# Mutating a nanobody against a staphylococcal eL8/eL30/eS12/Gadd45 domain protein

The starting design was a 124-residue nanobody, modelled against a ribosomal protein eL8/eL30/eS12/Gadd45 domain-containing protein from Staphylococcus. Every structure and outcome described here was computed, and none was measured.

Target: MTKQQIFNFLGLAMRARKVKSGEAVLLTEIKKQQAKLVILASDASENSLKNIKNKCETYNVPFRIFGTRAELGQSLGKAERVNVGVTDIGFASKLVSMIDEYSKE

Starting nanobody: QVQLQESGGGLVQAGDSLRLSCAASGRTSSLDTMGWFRQAPGKEREFVAGIRLSSGRTHYADFVKGRFTISRDNVKNTVYLQMNSLKPEDTAVYYCAAQRGYGGTLQEPFVSYWGQGTQVTVSS

In silico complex, binder last:
């Protein structure tokens, strides 16, 4: 499993309209249980990471730290992204599996 | 790789209690959350209870809240399900489940490892 394969699959999820980004939009999707996975950029600020992690924990939404802001943005065909939410359980569970295999945990 | 071994199932009368155990072995340091699912004959497997190993935070399905308690022993890498006031509808195979990385509540698509299951039968 390579990093690029994971970003390619995230791009597929985006083209299927199963990805949201932007903190305000994402917080709403977390609260409504529509976000099935949150991916956080490894180079996001400590405050940004803490805020999103806390909301994920409060609303029981899975999260992973994966990719830089630039890499996440590029995978979606967009500018830098601090966080992205995956709204489809199928894409979310596959991404979790891919990320966890890549991290060798 | 992690192996999960359940124990404590059996045949009991309605109103009785049982305590299920699940011992994890192998690379257990990667686990974030453990818990239980159950599957009755002819039904889909359903979440029962989960516990985050680092914090002890618990989550329960609505149908078992108040009767079942999940707990952990991090020294033994074991989680327990105390099931009180058992009803015939609790009859099922109970599966231990473990999840790598934070997954919120234990959700079936995110489960990394499953036990083989232990039968619980509650007679009226």
């Amino acid at each position: 499993m390579t990093k690029q394969q994971i970003f390619n699959f995230l791009g597929l999820a985006m083209r299927a309209r199963k990805v949201k980004s932007g903190e305000a939009v994402l917080l709403t999707e977390i609260k409504k249980q529509q976000a099935k996975l949150v991916i956080l950029a490894s180079d996001a600020s400590e405050n940004s990471l803490k805020n999103i992690k806390n909301k994920c924990e409060t609303y029981n939404v899975p999260f992973r730290i994966f990719g830089t802001r630039a890499e996440l943005g590029q995978s979606l065909g967009k500018a830098e992204r601090v966080n992205v939410g995956v709204t489809d359980i199928g894409f979310a569970s596959k991404l979790v599996s891919m990320i966890d295999e890549y991290s060798k945990e | 790789q992690v192996q999960l071994q359940e124990s404590g199932g059996g045949l009991v009368q309605a109103g009785d209690s049982l305590r299920l155990s699940c011992a994890a072995s192998g690379r257990t340091s990667s686990l974030d959350t453990m818990g239980w699912f159950r599957q009755a004959p002819g039904k889909e497997r359903e979440f029962v209870a989960g516990i985050r190993l680092s914090s002890g935070r618990t989550h329960y399905a609505d149908f078992v809240k108040g009767r079942f308690t999940i707990s952990r022993d991090n020294v033994k890498n074991t989680v327990y399900l105390q099931m009180n006031s058992l009803k015939p509808e609790d009859t099922a195979v109970y599966y231990c489940a473990a999840q790598r990385g934070y997954g919120g509540t234990l959700q079936e698509p995110f489960v990394s490892y499953w036990g083989q299951g232990t039968q619980v039968t509650v007679s009226s």

Numbering runs sequentially along each chain. CDR3 made most of the contacts. Its Phe110 rested on the target's Pro62 and helical residues Ile89, Ala92, Ser93 and Val96, while Pro109 touched Ile89. The nanobody's Arg100 and Tyr102 hydrogen-bonded through their backbones to the target's strand residue Arg64, and Thr105 lay against the target's Asn60. From CDR2, Arg52 formed a salt bridge with the target's Glu57.

## Round 1: S112G

S112G was predicted to stabilize the complex. Neither residue at this CDR3 position touched the target steadily, so the effect was probably indirect, perhaps through glycine's backbone freedom. Elsewhere, the nanobody's Gln1 gained a hydrogen bond to the target's Lys104, and Arg100 lost its backbone bond to Arg64. This design became the running best.

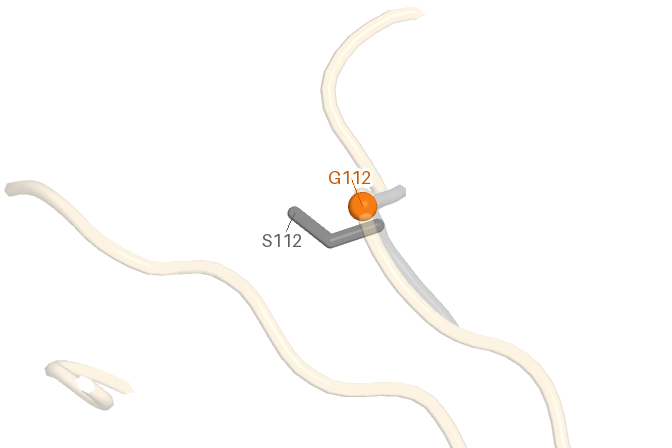
S112G, with no target residue near enough to draw; close-ups show the old side chain gray, the new orange and target residues blue. In every panel, a dashed line is a polar contact in that particular model; the text follows the consensus of the predictions, so the two can differ.

## Round 2: Y102A

Y102A left predicted binding about the same. Alanine gave up tyrosine's contacts with the target's Glu57, Val61 and Arg64, but kept the packing and backbone pairing with Phe63. The nanobody's Arg100 gained bonds to Arg64 and Asp100 as Gln1 lost its own. The ring appeared dispensable, but the mutation was not kept.

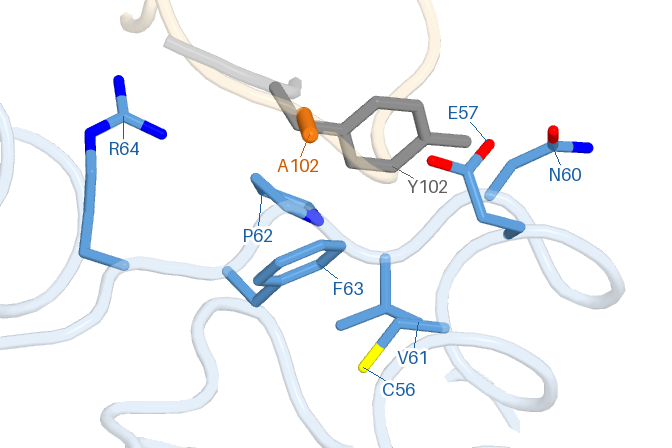
Y102A beside the target's Glu57, Val61, Phe63 and Arg64.

## Round 3: Y102H

Y102H was predicted to be harmless, though no improvement. Histidine preserved the backbone bonds to the target's Phe63 and Arg64 while losing contact with Glu57 and Val61. Again the nanobody's Arg100 regained Arg64 and Gln1 let go of Lys104. The running best retained tyrosine.

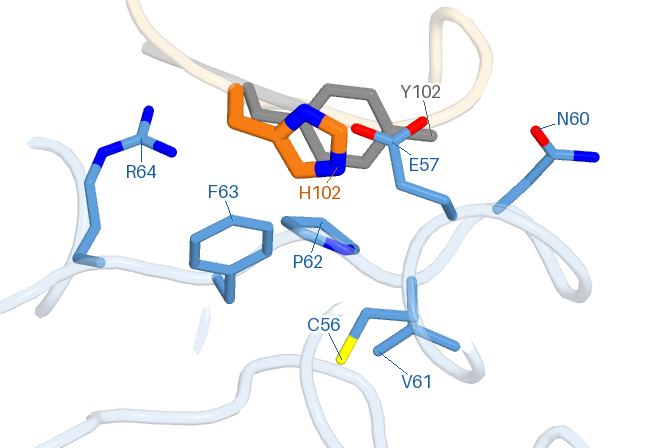
Y102H with target residues Glu57, Val61, Phe63 and Arg64.

## Round 4: P109Y

P109Y was predicted to impair binding severely. Proline had nestled against the target's Ile89, whereas the tyrosine variant could not be placed reliably and was discarded. Proline's compact, rigid ring may help position the neighbouring Phe110.

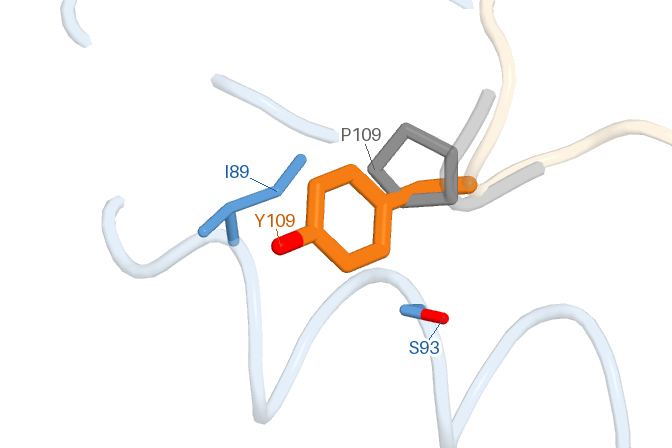
P109Y near the target's Ile89 and Ser93.

## Round 5: R100Y

With R100Y, predicted binding was far weaker. Arginine had lain against the target's Asp100 and Lys104. Tyrosine removed a positive charge close to that lysine, yet no dependable binding arrangement emerged. Arginine stayed, its flexibility and charge plausibly suiting the acidic Asp100.

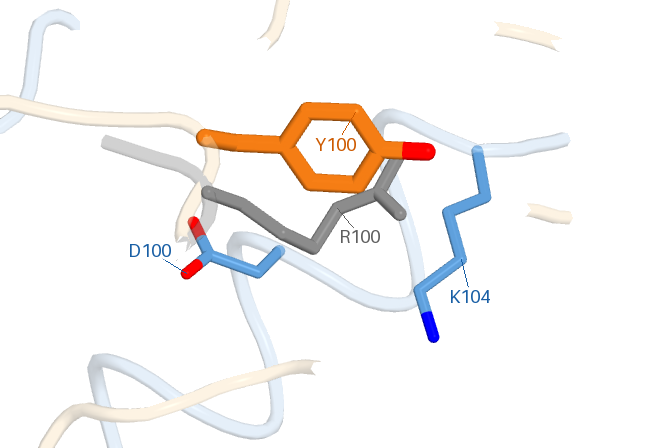
R100Y next to the target's Asp100 and Lys104.

## Round 6: G103S

G103S was predicted to improve binding. Glycine had only grazed the target's Pro62; serine packed against it and hydrogen-bonded to Arg64. The nanobody's Arg100 also recovered its bonds to Arg64 and the Asp100 backbone, though Gln1 lost Lys104. A small hydroxyl side chain seemed to fit this spot, and it joined Gly112 in the running best.

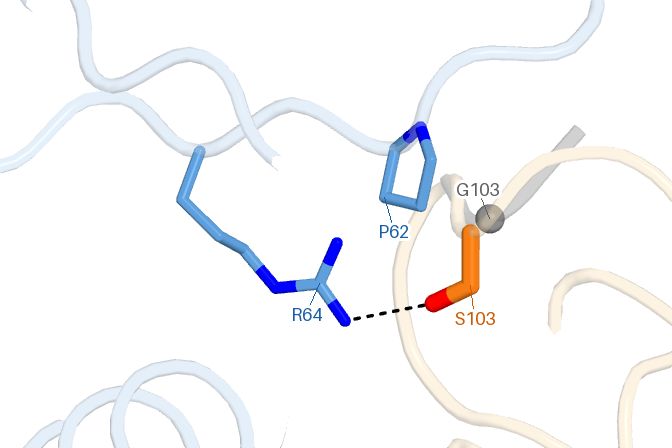
G103S with the target's Pro62 and Arg64.

## Round 7: G104L

G104L was predicted to destabilize the complex greatly. Glycine had skimmed the target's Asn60, Val61 and Pro62, and leucine left the nanobody without a credible docking position. There may be no room for a side chain here, or the loop may need glycine's backbone angles. Glycine was retained.

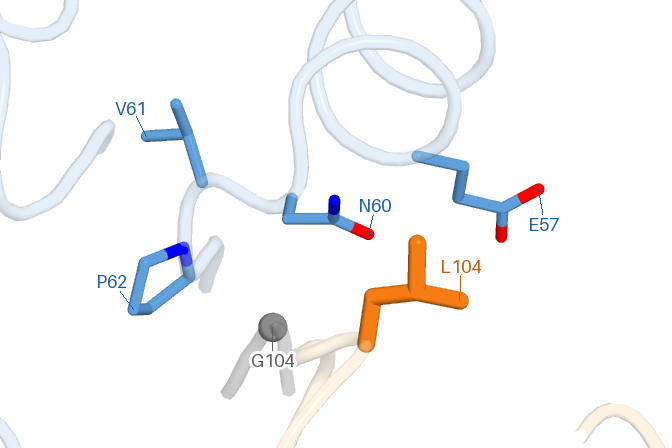
G104L, overlaid on the earlier design's pose, by the target's Asn60, Val61 and Pro62.

## Round 8: T105H

T105H made little difference to predicted binding. Like threonine, histidine leaned on the target's Asn60, and it added a hydrogen bond there. However, the nanobody's Arg100 lost its bond to the Asp100 backbone. The mutation was set aside.

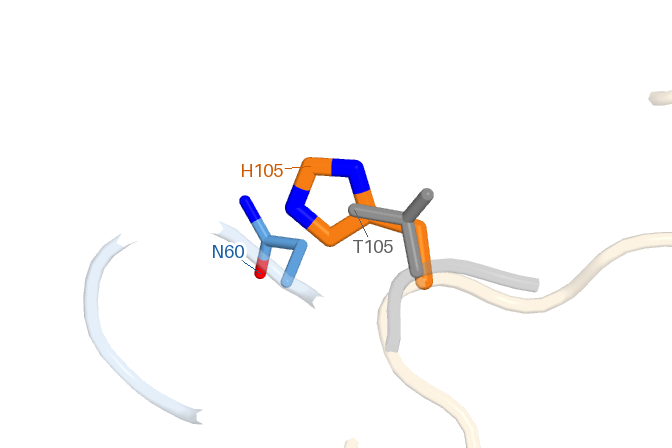
T105H beside the target's Asn60.

## Round 9: P109R

P109R was predicted to be very harmful and was rejected. Proline's contact with the target's Ile89 gave way to an uncertain placement of the nanobody. Aromatic and charged replacements had now fared alike, suggesting that proline's size or rigidity mattered.

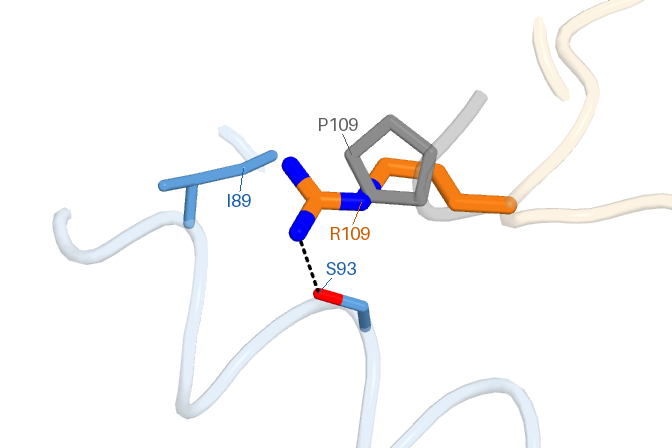
P109R with target residues Ile89 and Ser93.

## Round 10: R57N

After R57N, predicted binding was essentially unchanged. This CDR2 arginine had initially bonded to the backbone of the target's Glu57, but by now only brushed Glu57 and Asn60. Asparagine made no lasting contact and was not adopted.

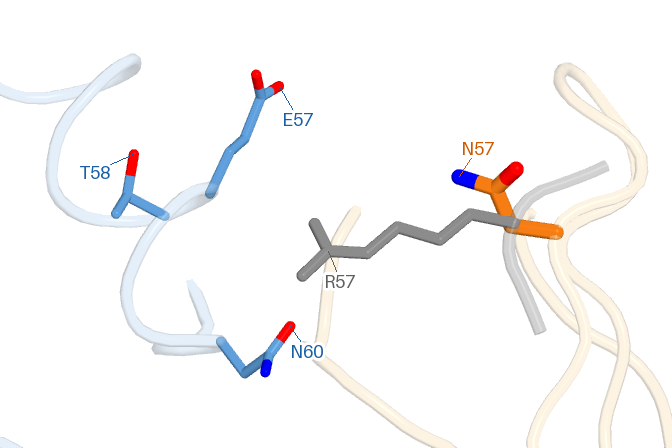
R57N near the target's Glu57, Thr58 and Asn60.

## Round 11: Y102H

Y102H, now alongside Ser103, was predicted to be helpful. Tyrosine had spread across the target's Glu57 and Asn60 through Phe63, with hydrogen bonds to Glu57 and Asn60. Histidine kept only the Phe63 packing and its backbone bonds to Phe63 and Arg64, while Ser103 drew away from Pro62.

These losses do not explain the gain. Still, a mutation that was neutral in round 3 was favored once its neighbour had changed, so it can pay to retest in a new context. His102 entered the running best.

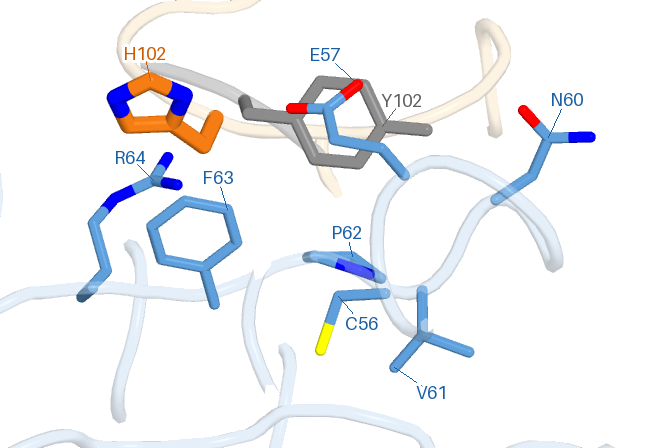
Y102H among the target's Glu57, Asn60, Pro62, Phe63 and Arg64.

## Round 12: T105H

T105H again had no clear effect on predicted binding. Histidine added a hydrogen bond to threonine's packing on the target's Asn60, and the nanobody's His102 gained one to Glu57. Such exposed bonds may merely replace bonds to water. Threonine remained.

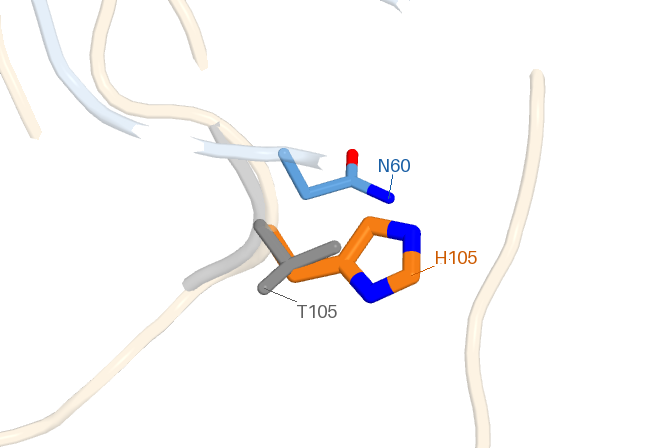
T105H and the target's Asn60.

## Round 13: G101L

G101L was predicted to weaken binding sharply. Glycine had made glancing contact with the target's Arg64, and the leucine variant found no convincing fit. Bulk here might push the nanobody's flanking Arg100 and His102 off the target strand. The mutation was dropped.

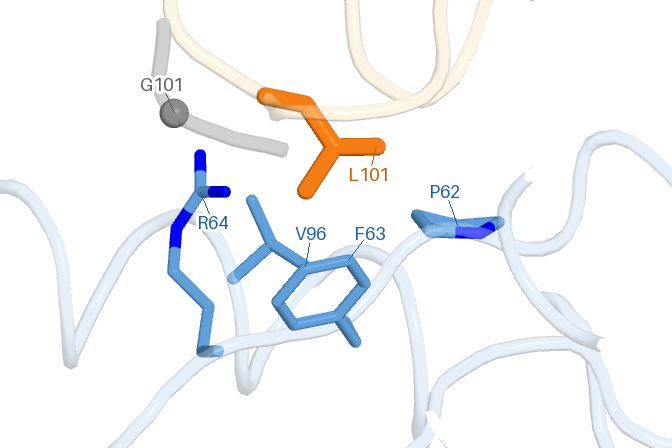
G101L with the target's Pro62, Phe63, Arg64 and Val96.

## Round 14: S103N

S103N was predicted to destabilize the complex markedly. Asparagine kept serine's hydrogen bond to the target's Arg64 and packed on Pro62, and the nanobody's Gln107 bonded to the Asn60 backbone. But His102 lost its backbone bond to Arg64, hinting that the larger side chain disturbed the loop's seating. Serine stayed.

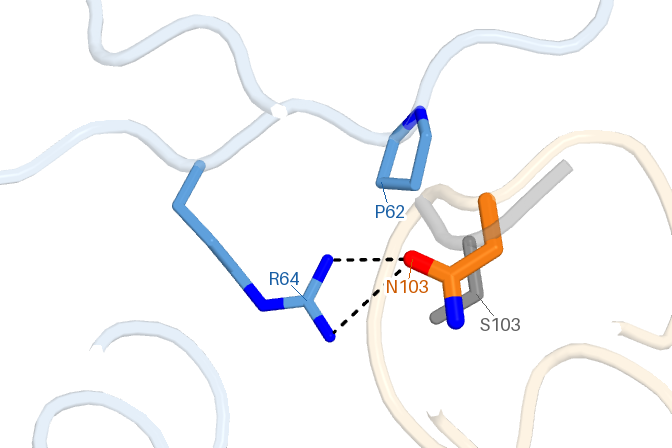
S103N beside the target's Pro62 and Arg64.

## Round 15: R57I

R57I was predicted to be neutral and was not kept. Isoleucine lost arginine's faint contacts with the target's Glu57 and Asn60. With polar and hydrophobic replacements both tolerated, this position seemed to contribute little.

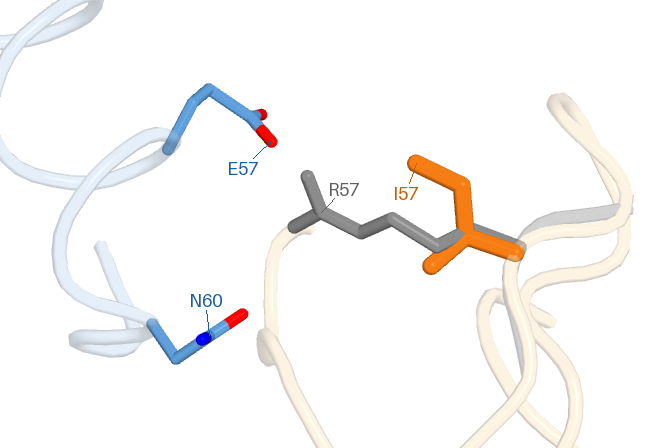
R57I near the target's Glu57 and Asn60.

## Round 16: S103D

For S103D, predicted binding was much weaker. Aspartate could in principle have turned serine's hydrogen bond with the target's Arg64 into a salt bridge, but no trustworthy complex was obtained. Like asparagine, it may simply be too large. Serine was retained.

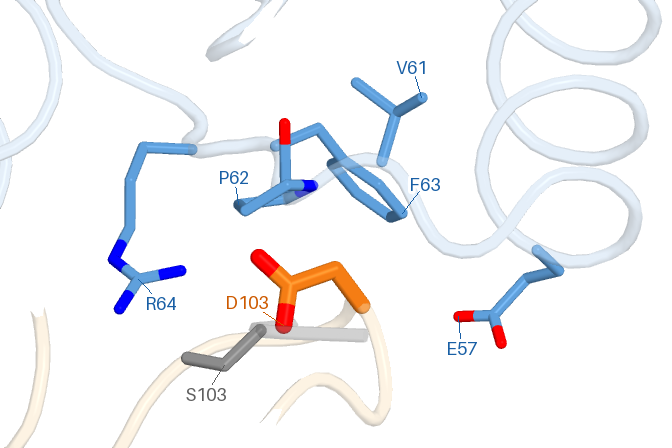
S103D, overlaid on the earlier design's pose, by the target's Pro62, Phe63 and Arg64.

## Round 17: H102F

H102F was predicted to impair binding. Phenylalanine preserved histidine's backbone bonds and extended its packing from the target's Phe63 to Cys56, Glu57, Asn60 and Val61. The nanobody's Ser103 regained Pro62, and Arg100 bonded to the backbone of the target's Glu105. The added contacts leave the decline unexplained, although tyrosine had also trailed histidine beside Ser103. His102 stayed.

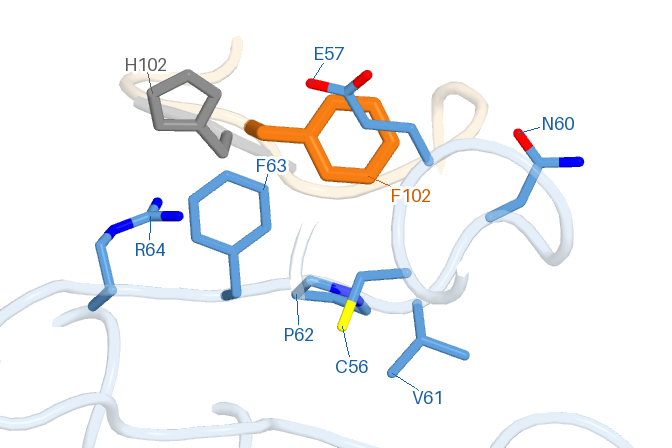
H102F with the target's Cys56, Glu57, Asn60, Val61 and Phe63.

## What this target wants from a binder

The best design carried S112G, G103S and Y102H. Its predicted binding was far stronger than that of the starting nanobody, with moderate confidence in the modelled interface.

Final nanobody: QVQLQESGGGLVQAGDSLRLSCAASGRTSSLDTMGWFRQAPGKEREFVAGIRLSSGRTHYADFVKGRFTISRDNVKNTVYLQMNSLKPEDTAVYYCAAQRGHSGTLQEPFVGYWGQGTQVTVSS

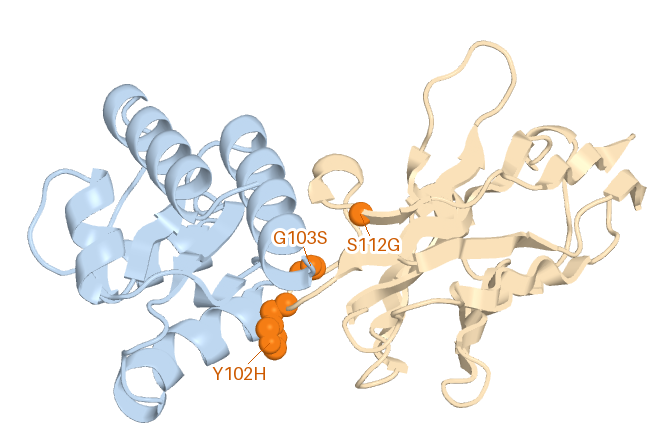
The final complex, with the target pale blue, the nanobody pale orange and side chains that differ from the start as orange spheres.

The predictions favor a CDR3 whose backbone bonds to the target's Phe63 and Arg64. On the nanobody, that meant arginine at 100 to reach the target's Asp100, histidine rather than a larger ring at 102, and a small serine at 103 to engage Arg64. Glycine was preferred at 101 and 104, and at the noncontacting position 112.

The nanobody's Pro109 and aromatic Phe110 covered the largely hydrophobic patch around the target's Ile89 and Val96, while Arg52 paired with Glu57. Phe110 and Arg52 were never mutated, so their importance is inferred from contacts alone. Nanobody positions 57 and 105 tolerated the changes tried.

The predictions argue against bulk at nanobody positions 101, 103 and 104, and against trading Pro109 or Arg100 for the residues tested. They also caution against judging a mutation by its added contacts, which often brought no predicted gain.